Biochemist: The surface this nanobody covers, on a universal stress protein from Arthrobacter, combines a polar helix with neighbouring strands.

The target sequence is: MVEPAQFKKIVVGVDGSDSSVQALLQAQALAVPLGATLEAVTCWEIPQLYDRYVVLQADDFRDSAEKVQQDALTRAFGNEVPRNVTARLVHGSPKSALIEESKSASMLVLGRRGHGRFAGHLFGSVSSSLVVHAHCPVLVVQLPDAGEASSA

The starting nanobody is: QVQLQESGGGLVQAGGSLRLSCAASERTSNINGTGWFRQAPGREREFLAQIGLGLGRTYYAESVKDRTTISRDNAKNTVYLEMNNLNADDTGIYFCAASSYMYSPDPSHYDYWGQGTQVTVSS

Modelled complex:
């Protein structure tokens, strides 16, 4: 006997791009009728500090990622984040972290392109890797092209 | 290895105030929020409040939000809980806990726990 999949948690990768904000909106539109929680995940890394002549602390990068995530949640949901939404920061690369998160998720939702990292590609590097390597279904969300009529 | 230490518990008279501290030995890269829970005898742990360690956003359980304040001092790696107008139902062991979550009342999302501090409210 095949039972319907029970959706417990939908994970959304959030990097502050317009496509990641759209990913939040689309994921919530699915989560509510399914009775699922929505978990926003934003990753942060410390860049090569020895290439910079200004001392940077891990707290600065983590706080920047927190701000990016909180701004994205506000853009998607306004001042009151829905009760089914949780938010988490993960130290590490987005590819590795989101592959790991997919092991406990019912679905992973991503924007087609990320912020500032993947110029010139049809898919962002993170979303293309996760379509192949994730341990759960992956939904890739894309923005409408510029100049299209906004009838929806 | 993060260690959390609660302090400030003890005997408090009904109508009085509770002021607890949670000192963390360090803040690792995966600690983004600190919360307070309590456990009355024979009951499950109950979420009280959480504060984010970056921007300081707070979240409160509805049952206590009118008389509870959570705050932080990041320079001391310390989070504080103040609760006013105590009554006998507030007696229990109070735990602080740390998480990678910015928003979660679920105790299973907290990776580090203090030992707990007893608060007893007398009439």
């Amino acid at each position: 006997m095949v039972e319907p999949a029970q959706f417990k948690k939908i994970v959304v990768g959030v990097d502050g791009s317009d496509s990641s904000v759209q990913a939040l909106l689309q994921a919530q539109a699915l989560a509510v009728p399914l009775g699922a929680t929505l978990e926003a995940v934003t990753c942060w890394e410390i860049p090569q500090l020895y290439d910079r002549y200004v001392v940077l602390q891990a707290d600065d990068f983590r706080d920047s990622a927190e701000k990016v995530q909180q701004d994205a949640l506000t853009r998607a949901f306004g001042n009151e984040v829905p009760r089914n939404v949780t938010a988490r920061l993960v130290h590490g690369s987005p590819k590795s972290a989101l592959i790991e998160e997919s092991k406990s998720a019912s679905m992973l939702v991503l924007g087609r392109r990320g912020h500032g990292r993947f110029a010139g590609h049809l898919f962002g590097s993170v979303s293309s890797s996760l379509v192949v390597h994730a341990h759960c279904p992956v939904l890739v969300v894309q923005l409408p092209d510029a100049g299209e009529a906004s009838s929806a | 290895q993060v260690q959390l230490q609660e302090s400030g518990g003890g005997l408090v008279q009904a109508g009085g105030s509770l002021r607890l501290s949670c000192a963390a030995s360090e803040r690792t890269s995966n600690i983004n929020g600190t919360g307070w829970f309590r456990q009355a005898p024979g009951r499950e742990r109950e979420f009280l409040a959480q504060i984010g360690l970056g921007l300081g956003r707070t979240y409160y359980a509805e049952s206590v939000k009118d008389r509870t304040t959570i705050s932080r001092d990041n320079a001391k790696n310390t989070v504080y809980l103040e609760m006013n107008n105590l009554n006998a139902d507030d007696t229990g062991i109070y735990f602080c806990a740390a998480s990678s979550y910015m928003y979660s009342p679920d105790p299973s999302h907290y990776d580090y726990w203090g030992q707990g501090t007893q608060v007893t409210v007398s009439s």

Structural biologist: Structures and outcomes here are all computed, with each change judged from a modelled interface rather than measured. Numbering runs sequentially along each chain, without an antibody scheme. Substitutions are always in the binder, whose CDR1 initially lies by target Trp44 and Arg62, CDR2 along the helix at Glu66 and Gln70, and CDR3 along the strand around Ala87.

Biochemist: What is your verdict on Gly54Ile, Leu55Phe, Ser100Arg and Tyr103Pro: a help, a hindrance, or neither?

Structural biologist: A large predicted hindrance, with no reliable placement of the binder. In the starting design, the backbones of Gly54 and Leu55 hydrogen-bond to target Glu66. Bulkier residues may crowd that approach, while Arg100 could repel target Arg88.

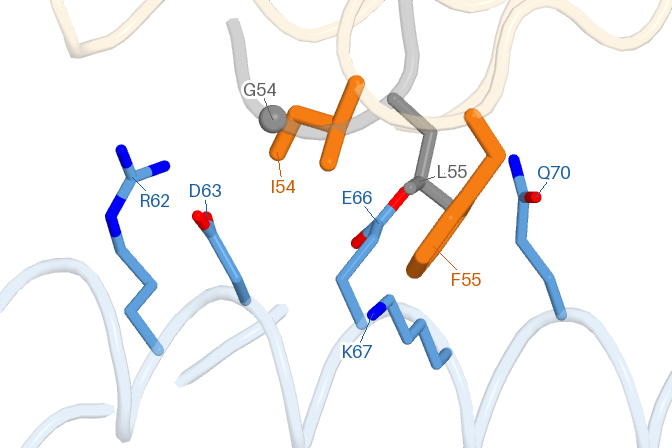
Leu55Phe and Gly54Ile near target Glu66 and Lys67, with old side chains gray, new ones orange and target residues blue. In every panel, a dashed line is a polar contact in that particular model; the description keeps to bonds found in a majority of the models.

Biochemist: What is your best estimate of how Arg27Asp, Leu55Ile, Tyr101Phe and Tyr103Phe affect binding?

Structural biologist: They weaken it, by this estimate. Phe101 lacks the hydroxyl for tyrosine's hydrogen bond to target Glu39. Asp27 should relieve repulsion from target Arg62, but the docking is too uncertain to separate these effects.

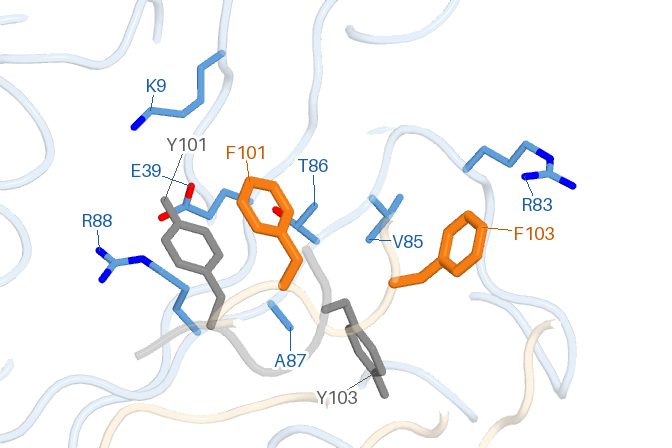
Tyr101Phe and Tyr103Phe near target Glu39, Thr86 and Arg88.

Biochemist: Comment on whether Arg27Lys, Asn30His and Gly54Ser favour or disfavour binding.

Structural biologist: They disfavour it in the prediction, leaving the pose unsettled. Lys27 keeps the positive charge, and Asn30 has no stable contact to lose, so I suspect Ser54. Even a small side chain might disturb the turn facing target Glu66.

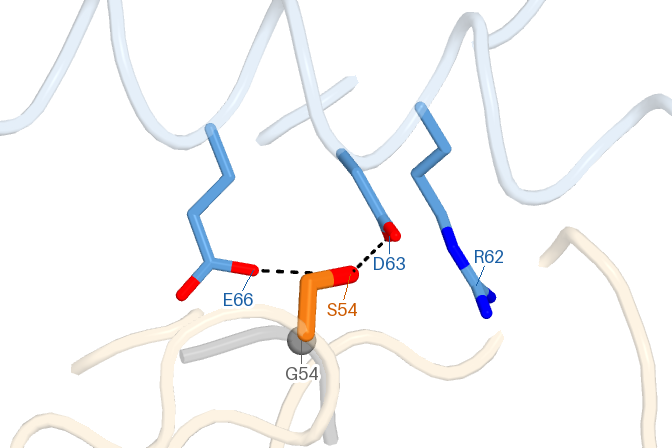
Gly54Ser beside target Arg62, Asp63 and Glu66.

Biochemist: True or false: Arg27Tyr, Arg57Val, Tyr101Lys and Tyr103Phe make a weaker binder.

Structural biologist: True, it is predicted to become much weaker, with no dependable pose. Valine cannot reproduce Arg57's hydrogen bond to target Gln70, and Lys101 puts positive charge where tyrosine rests against target Arg88. Either could contribute.

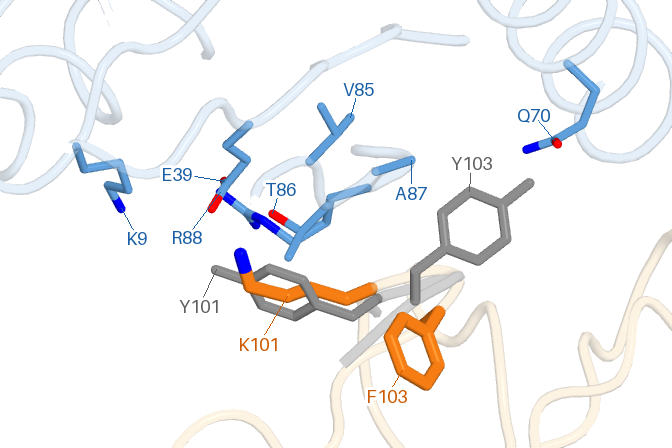
Tyr101Lys and Tyr103Phe, overlaid on the earlier pose, near target Glu39, Ala87 and Arg88.

Biochemist: True or false: Arg27Leu, Arg57Ile, Ser100Gly and Tyr103Val would cost some binding.

Structural biologist: True, predicted binding is lost, and the binder's position becomes uncertain. Ile57 likewise offers target Gln70 no polar partner, while Gly100 removes the side chain touching target Arg88 and may loosen CDR3.

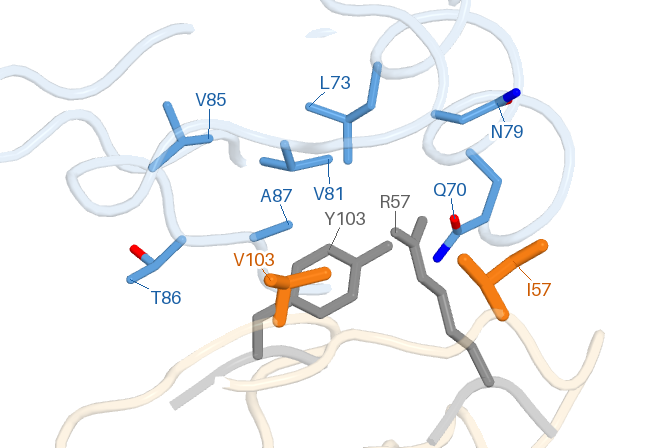
Tyr103Val and Arg57Ile near target Gln70, Leu73 and Val81.

Biochemist: Are Leu55Phe, Ser100Asp, Met102Gly and Tyr103Glu a help, a hindrance, or neither?

Structural biologist: A major hindrance, as modelled, so the starting design remains the running best. Met102 lies against target Glu66, Ala87 and Leu89 and pairs its backbone with Ala87. Glycine may leave a gap there, though no trustworthy pose emerges to show it.

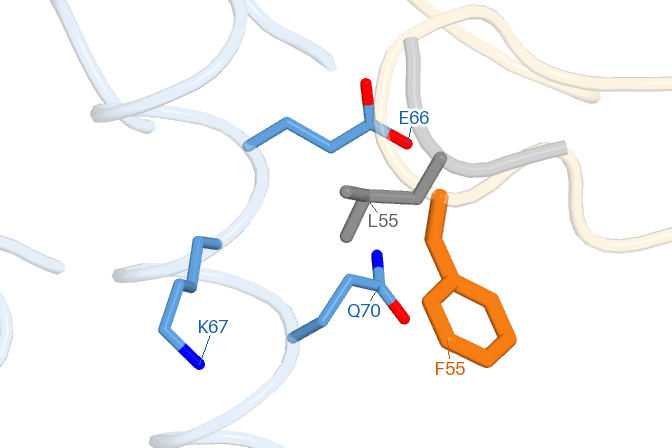
Leu55Phe, overlaid on the earlier pose, beside target Glu66, Lys67 and Gln70.

Biochemist: Do Ser29Leu, Gly52Ser and Arg57Thr strengthen, weaken or preserve binding?

Structural biologist: They strengthen it, by this estimate, and all carry into the new running best. Leu29 keeps serine's contact with target Trp44 and also reaches His91, plausibly because a larger nonpolar side chain suits those rings. Ser52 adds a hydrogen bond to target Glu66, and Thr57 maintains the one to Gln70. Their individual shares are unknown.

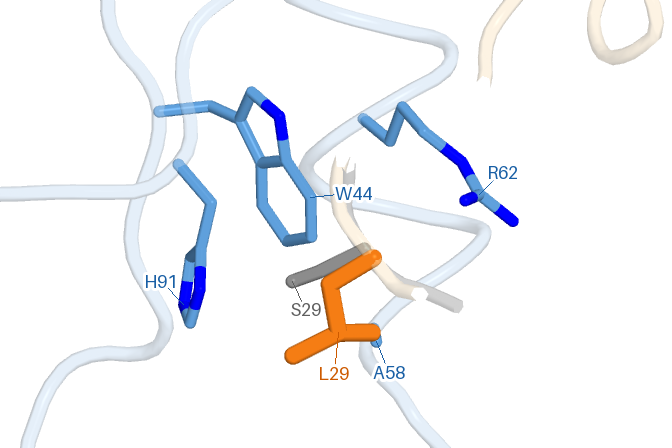
Ser29Leu near target Trp44, Ala58 and His91.

Biochemist: Comment on Ser52Asn, Gly54Leu, Leu55Ile and Tyr101Val.

Structural biologist: They strongly disfavour predicted binding, and no clear docking survives. Ser52, Gly54 and Leu55 all hydrogen-bond to target Glu66, so reshaping them together may spoil that fit. Val101 also gives up tyrosine's reach to target Glu39.

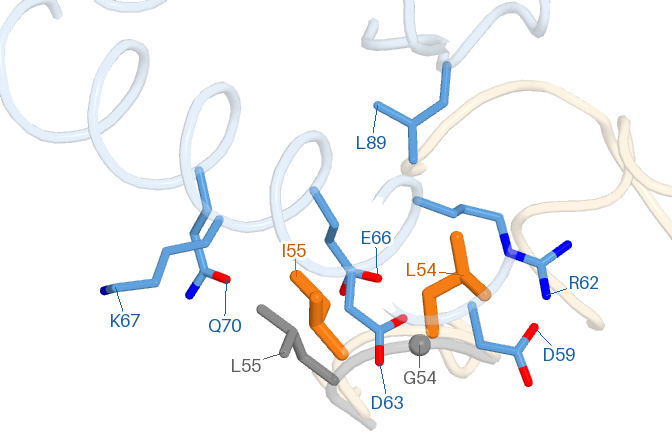
Leu55Ile and Gly54Leu, overlaid on the earlier pose, near target Asp63, Glu66 and Lys67.

Biochemist: True or false: Leu29Ile, Gly54Tyr, Ser100Arg and Tyr101Arg make a weaker binder.

Structural biologist: True, far weaker in the prediction, without a credible pose. In the running best, Ser100 hydrogen-bonds to target Arg88 and pairs its backbone with Leu89. Arginines here and at 101 may repel Arg88, and Tyr54 could crowd the helix.

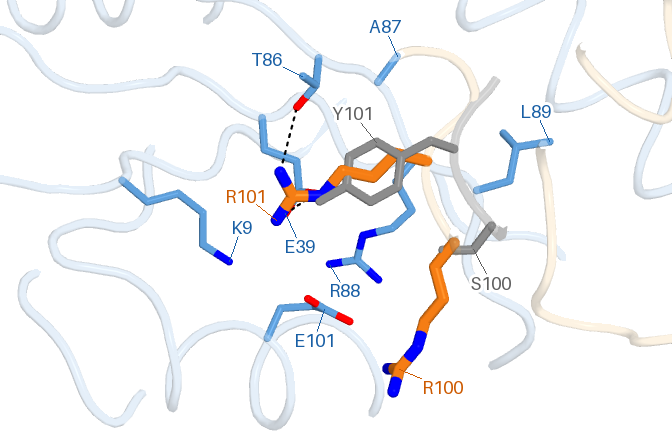
Tyr101Arg and Ser100Arg near target Glu39, Arg88 and Leu89.

Biochemist: True or false: Gly54Ser, Tyr101Asn and Met102Arg would cost some binding.

Structural biologist: True, the computed loss is large. These alter the turn at target Glu66 and the side chains covering target Thr86 through Leu89. Gly54Ser again accompanies a loss, but with the placement unresolved, I cannot assign blame.

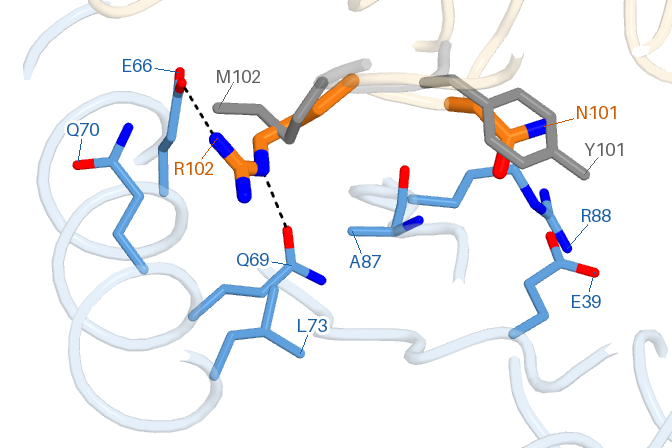
Met102Arg and Tyr101Asn near target Glu39, Gln69, Gln70 and Arg88.

Biochemist: What is your verdict on Thr28Glu, Ser52Asp, Leu55Ser and Thr57Lys?

Structural biologist: A predicted hindrance. Asp52 forms a salt bridge with target Arg62, but puts negative charge beside Glu66, serine's former partner. Ser55 only grazes the helix, Lys57 loses the bond to target Gln70, and Glu28 finds no lasting contact. Binder Asn32 gains a bond to Arg62, yet it and Ser100 lose contacts with target Leu89. The gains apparently fail to compensate.

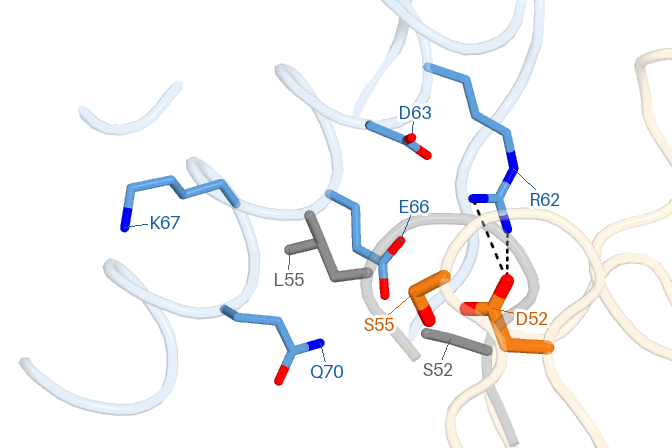
Leu55Ser and Ser52Asp near target Arg62, Glu66 and Lys67.

Biochemist: How do you estimate Leu29Tyr, Thr57Arg, Thr58Pro and Met102Arg affect binding?

Structural biologist: They strengthen it, by this estimate, making this mutant the running best. Tyr29 extends the contact with target Trp44 and His91 to Ala58. Arg102 keeps methionine's contacts and adds hydrogen bonds to target Gln69 and Gln70, which suits a long chain with a polar tip. The restored Arg57 leans against Gln70 without threonine's hydrogen bond, and Pro58 makes no regular contact. Met102Arg also appears in an earlier losing mutant, so its companions evidently matter.

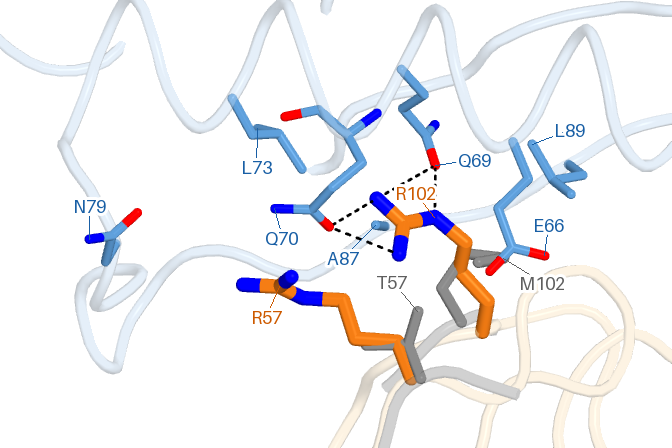
Met102Arg and Thr57Arg near target Glu66, Gln69 and Gln70.

Biochemist: Comment on Arg27Gly, Arg57His, Tyr59Lys and Ser100Gly.

Structural biologist: They heavily disfavour binding in the model, which cannot place the binder with confidence. In the running best, Arg27 forms a salt bridge with target Asp59, Tyr59 and Arg57 engage target Gln70, and Ser100 touches target Arg88. All three loops may therefore lose support at once.

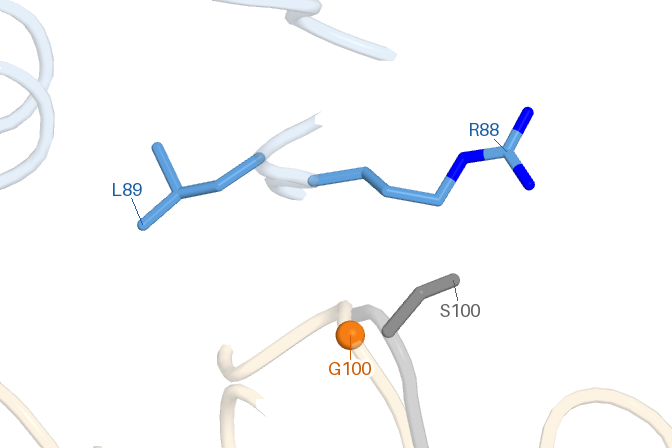
Ser100Gly, overlaid on the earlier pose, beside target Arg88 and Leu89.

Biochemist: True or false: Gly33Ala, Tyr101Asn and Ser104Ile make a weaker binder.

Structural biologist: False, it becomes a stronger predicted binder and the new running best. Asn101 retains only the contact with target Arg88, so tyrosine's bond to Glu39 is dispensable here. Ile104 touches target Thr86, as serine does, and Ala33 has no consistent contact. Elsewhere, Arg27 gains a salt bridge to target Asp63, and Leu55 and Tyr103 engage Gln70, while Arg102 loses some packing and Tyr103 a backbone bond. The loops may settle better overall, but the contacts give no clear explanation.

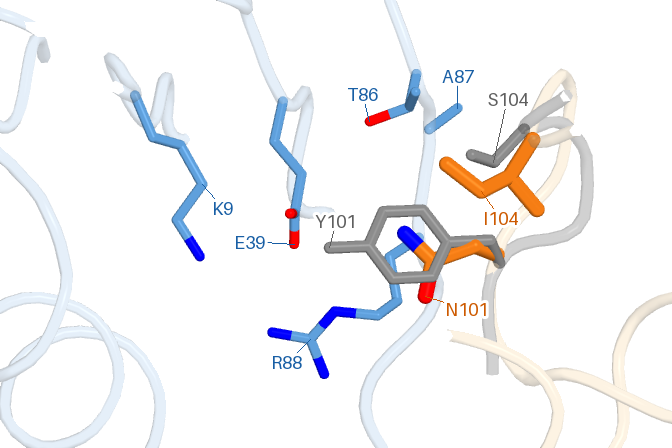
Tyr101Asn and Ser104Ile near target Glu39, Thr86 and Arg88.

Biochemist: True or false: Arg27Asn, Leu55Tyr, Asn101Asp and Tyr103Met would cost some binding.

Structural biologist: True, much of the predicted binding goes, along with any convincing pose. Asn27 cannot keep the salt bridge to target Asp63, and Met103 lacks the ring and hydroxyl with which tyrosine meets target Val81, Ala87 and Gln70. Any attraction between Asp101 and target Arg88 seems insufficient.

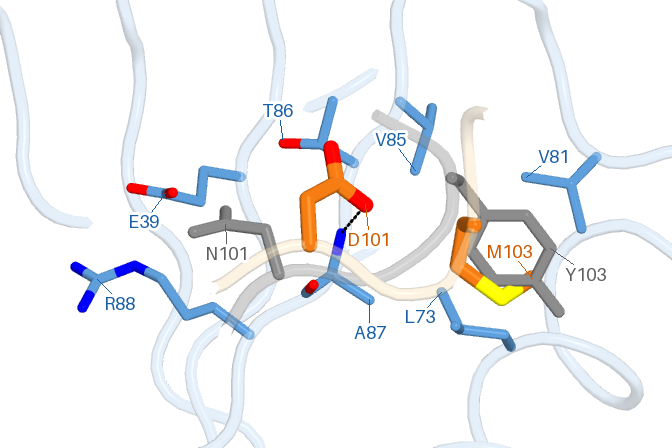
Tyr103Met and Asn101Asp near target Val81, Ala87 and Arg88.

Biochemist: Are Asn32Tyr, Asn101Tyr and Arg102Gln a help, a hindrance, or neither?

Structural biologist: A severe hindrance, by prediction. Tyr32 touches target Glu66 and Leu89 but loses asparagine's hydrogen bond to the Leu89 backbone. Gln102 still bonds to target Gln70 and Ala87 but lets go of Gln69 and Glu66. Tyr101 regains contact with target Glu39 and Thr86, and Arg57 bonds to Gln70, yet these gains apparently cannot offset the losses.

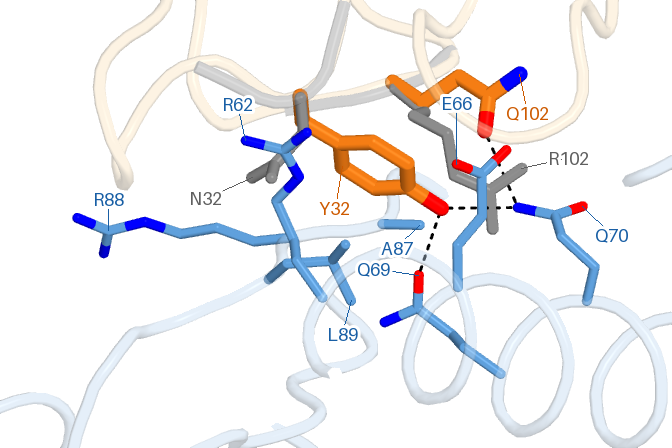
Arg102Gln and Asn32Tyr near target Glu66, Gln69, Gln70 and Leu89.

Biochemist: What is your estimate for Tyr29Thr, Ile31Glu, Leu53Lys and Gly54Leu?

Structural biologist: They weaken binding greatly, by this estimate. Thr29 touches only target Trp44, and Lys53 brings like charge near target Arg62. Leu54 presses against target Asp63 and Glu66 but loses glycine's backbone bond. Positions 28 and 31 lose their backbone bonds to Arg62, and Arg27 its salt bridge, suggesting that CDR1 is dislodged.

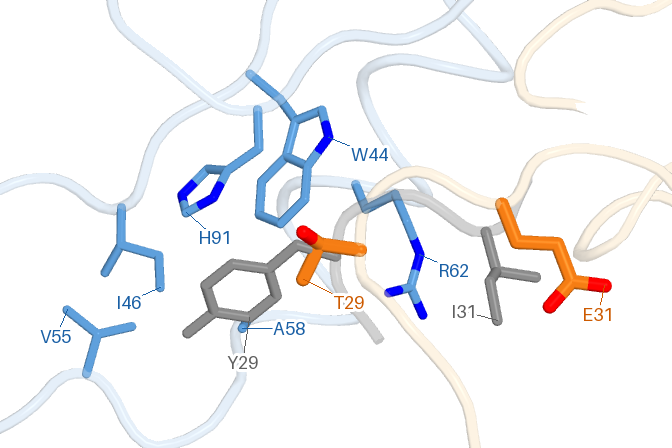
Tyr29Thr and Ile31Glu near target Trp44, Arg62 and His91.

Biochemist: Which design comes out best overall?

Structural biologist: The one carrying Ser29Tyr, Gly33Ala, Gly52Ser, Thr58Pro, Tyr101Asn, Met102Arg and Ser104Ile. Its interface is confidently modelled, and its predicted binding is far better than the starting design's.

Its sequence is: QVQLQESGGGLVQAGGSLRLSCAASERTYNINATGWFRQAPGREREFLAQISLGLGRPYYAESVKDRTTISRDNAKNTVYLEMNNLNADDTGIYFCAASSNRYIPDPSHYDYWGQGTQVTVSS

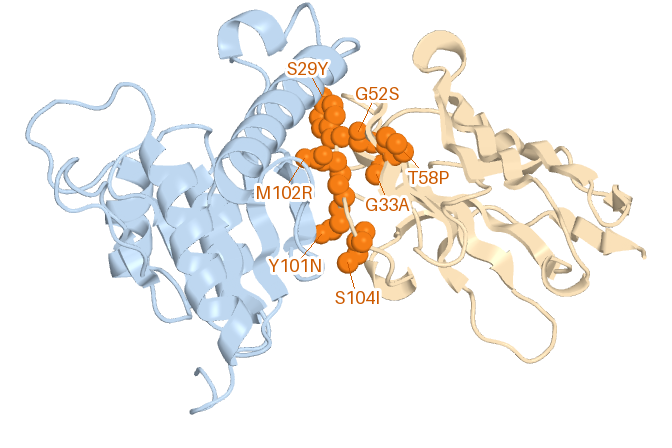
The whole final complex, with the target pale blue, the binder pale orange and side chains that differ from the start as orange spheres.

Biochemist: So what does this target want from a binder?

Structural biologist: On the helix, the predictions favour a snug CDR2, with Ser52, Gly54 and Leu55 hydrogen-bonding to target Glu66. Target Gln70 suits polar partners, such as threonine or arginine at binder position 57 and tyrosine at 103. In CDR1, they favour a large hydrophobic or aromatic residue at 29 against target Trp44 and His91, Arg27 near the helix's aspartates, and Asn32 bonding to the target's Leu89 backbone. In CDR3, they favour small, neutral Ser100 and Asn101 beside target Arg88, with Arg102 pairing its backbone with target Ala87 while reaching Gln69 and Gln70.

They argue against any side chain at binder position 54, replacing Leu55, negative charge facing target Glu66, and more positive charge near target Arg62 or Arg88. Since substitutions always come in groups, these preferences remain inferences, and whether any design really binds is unknown.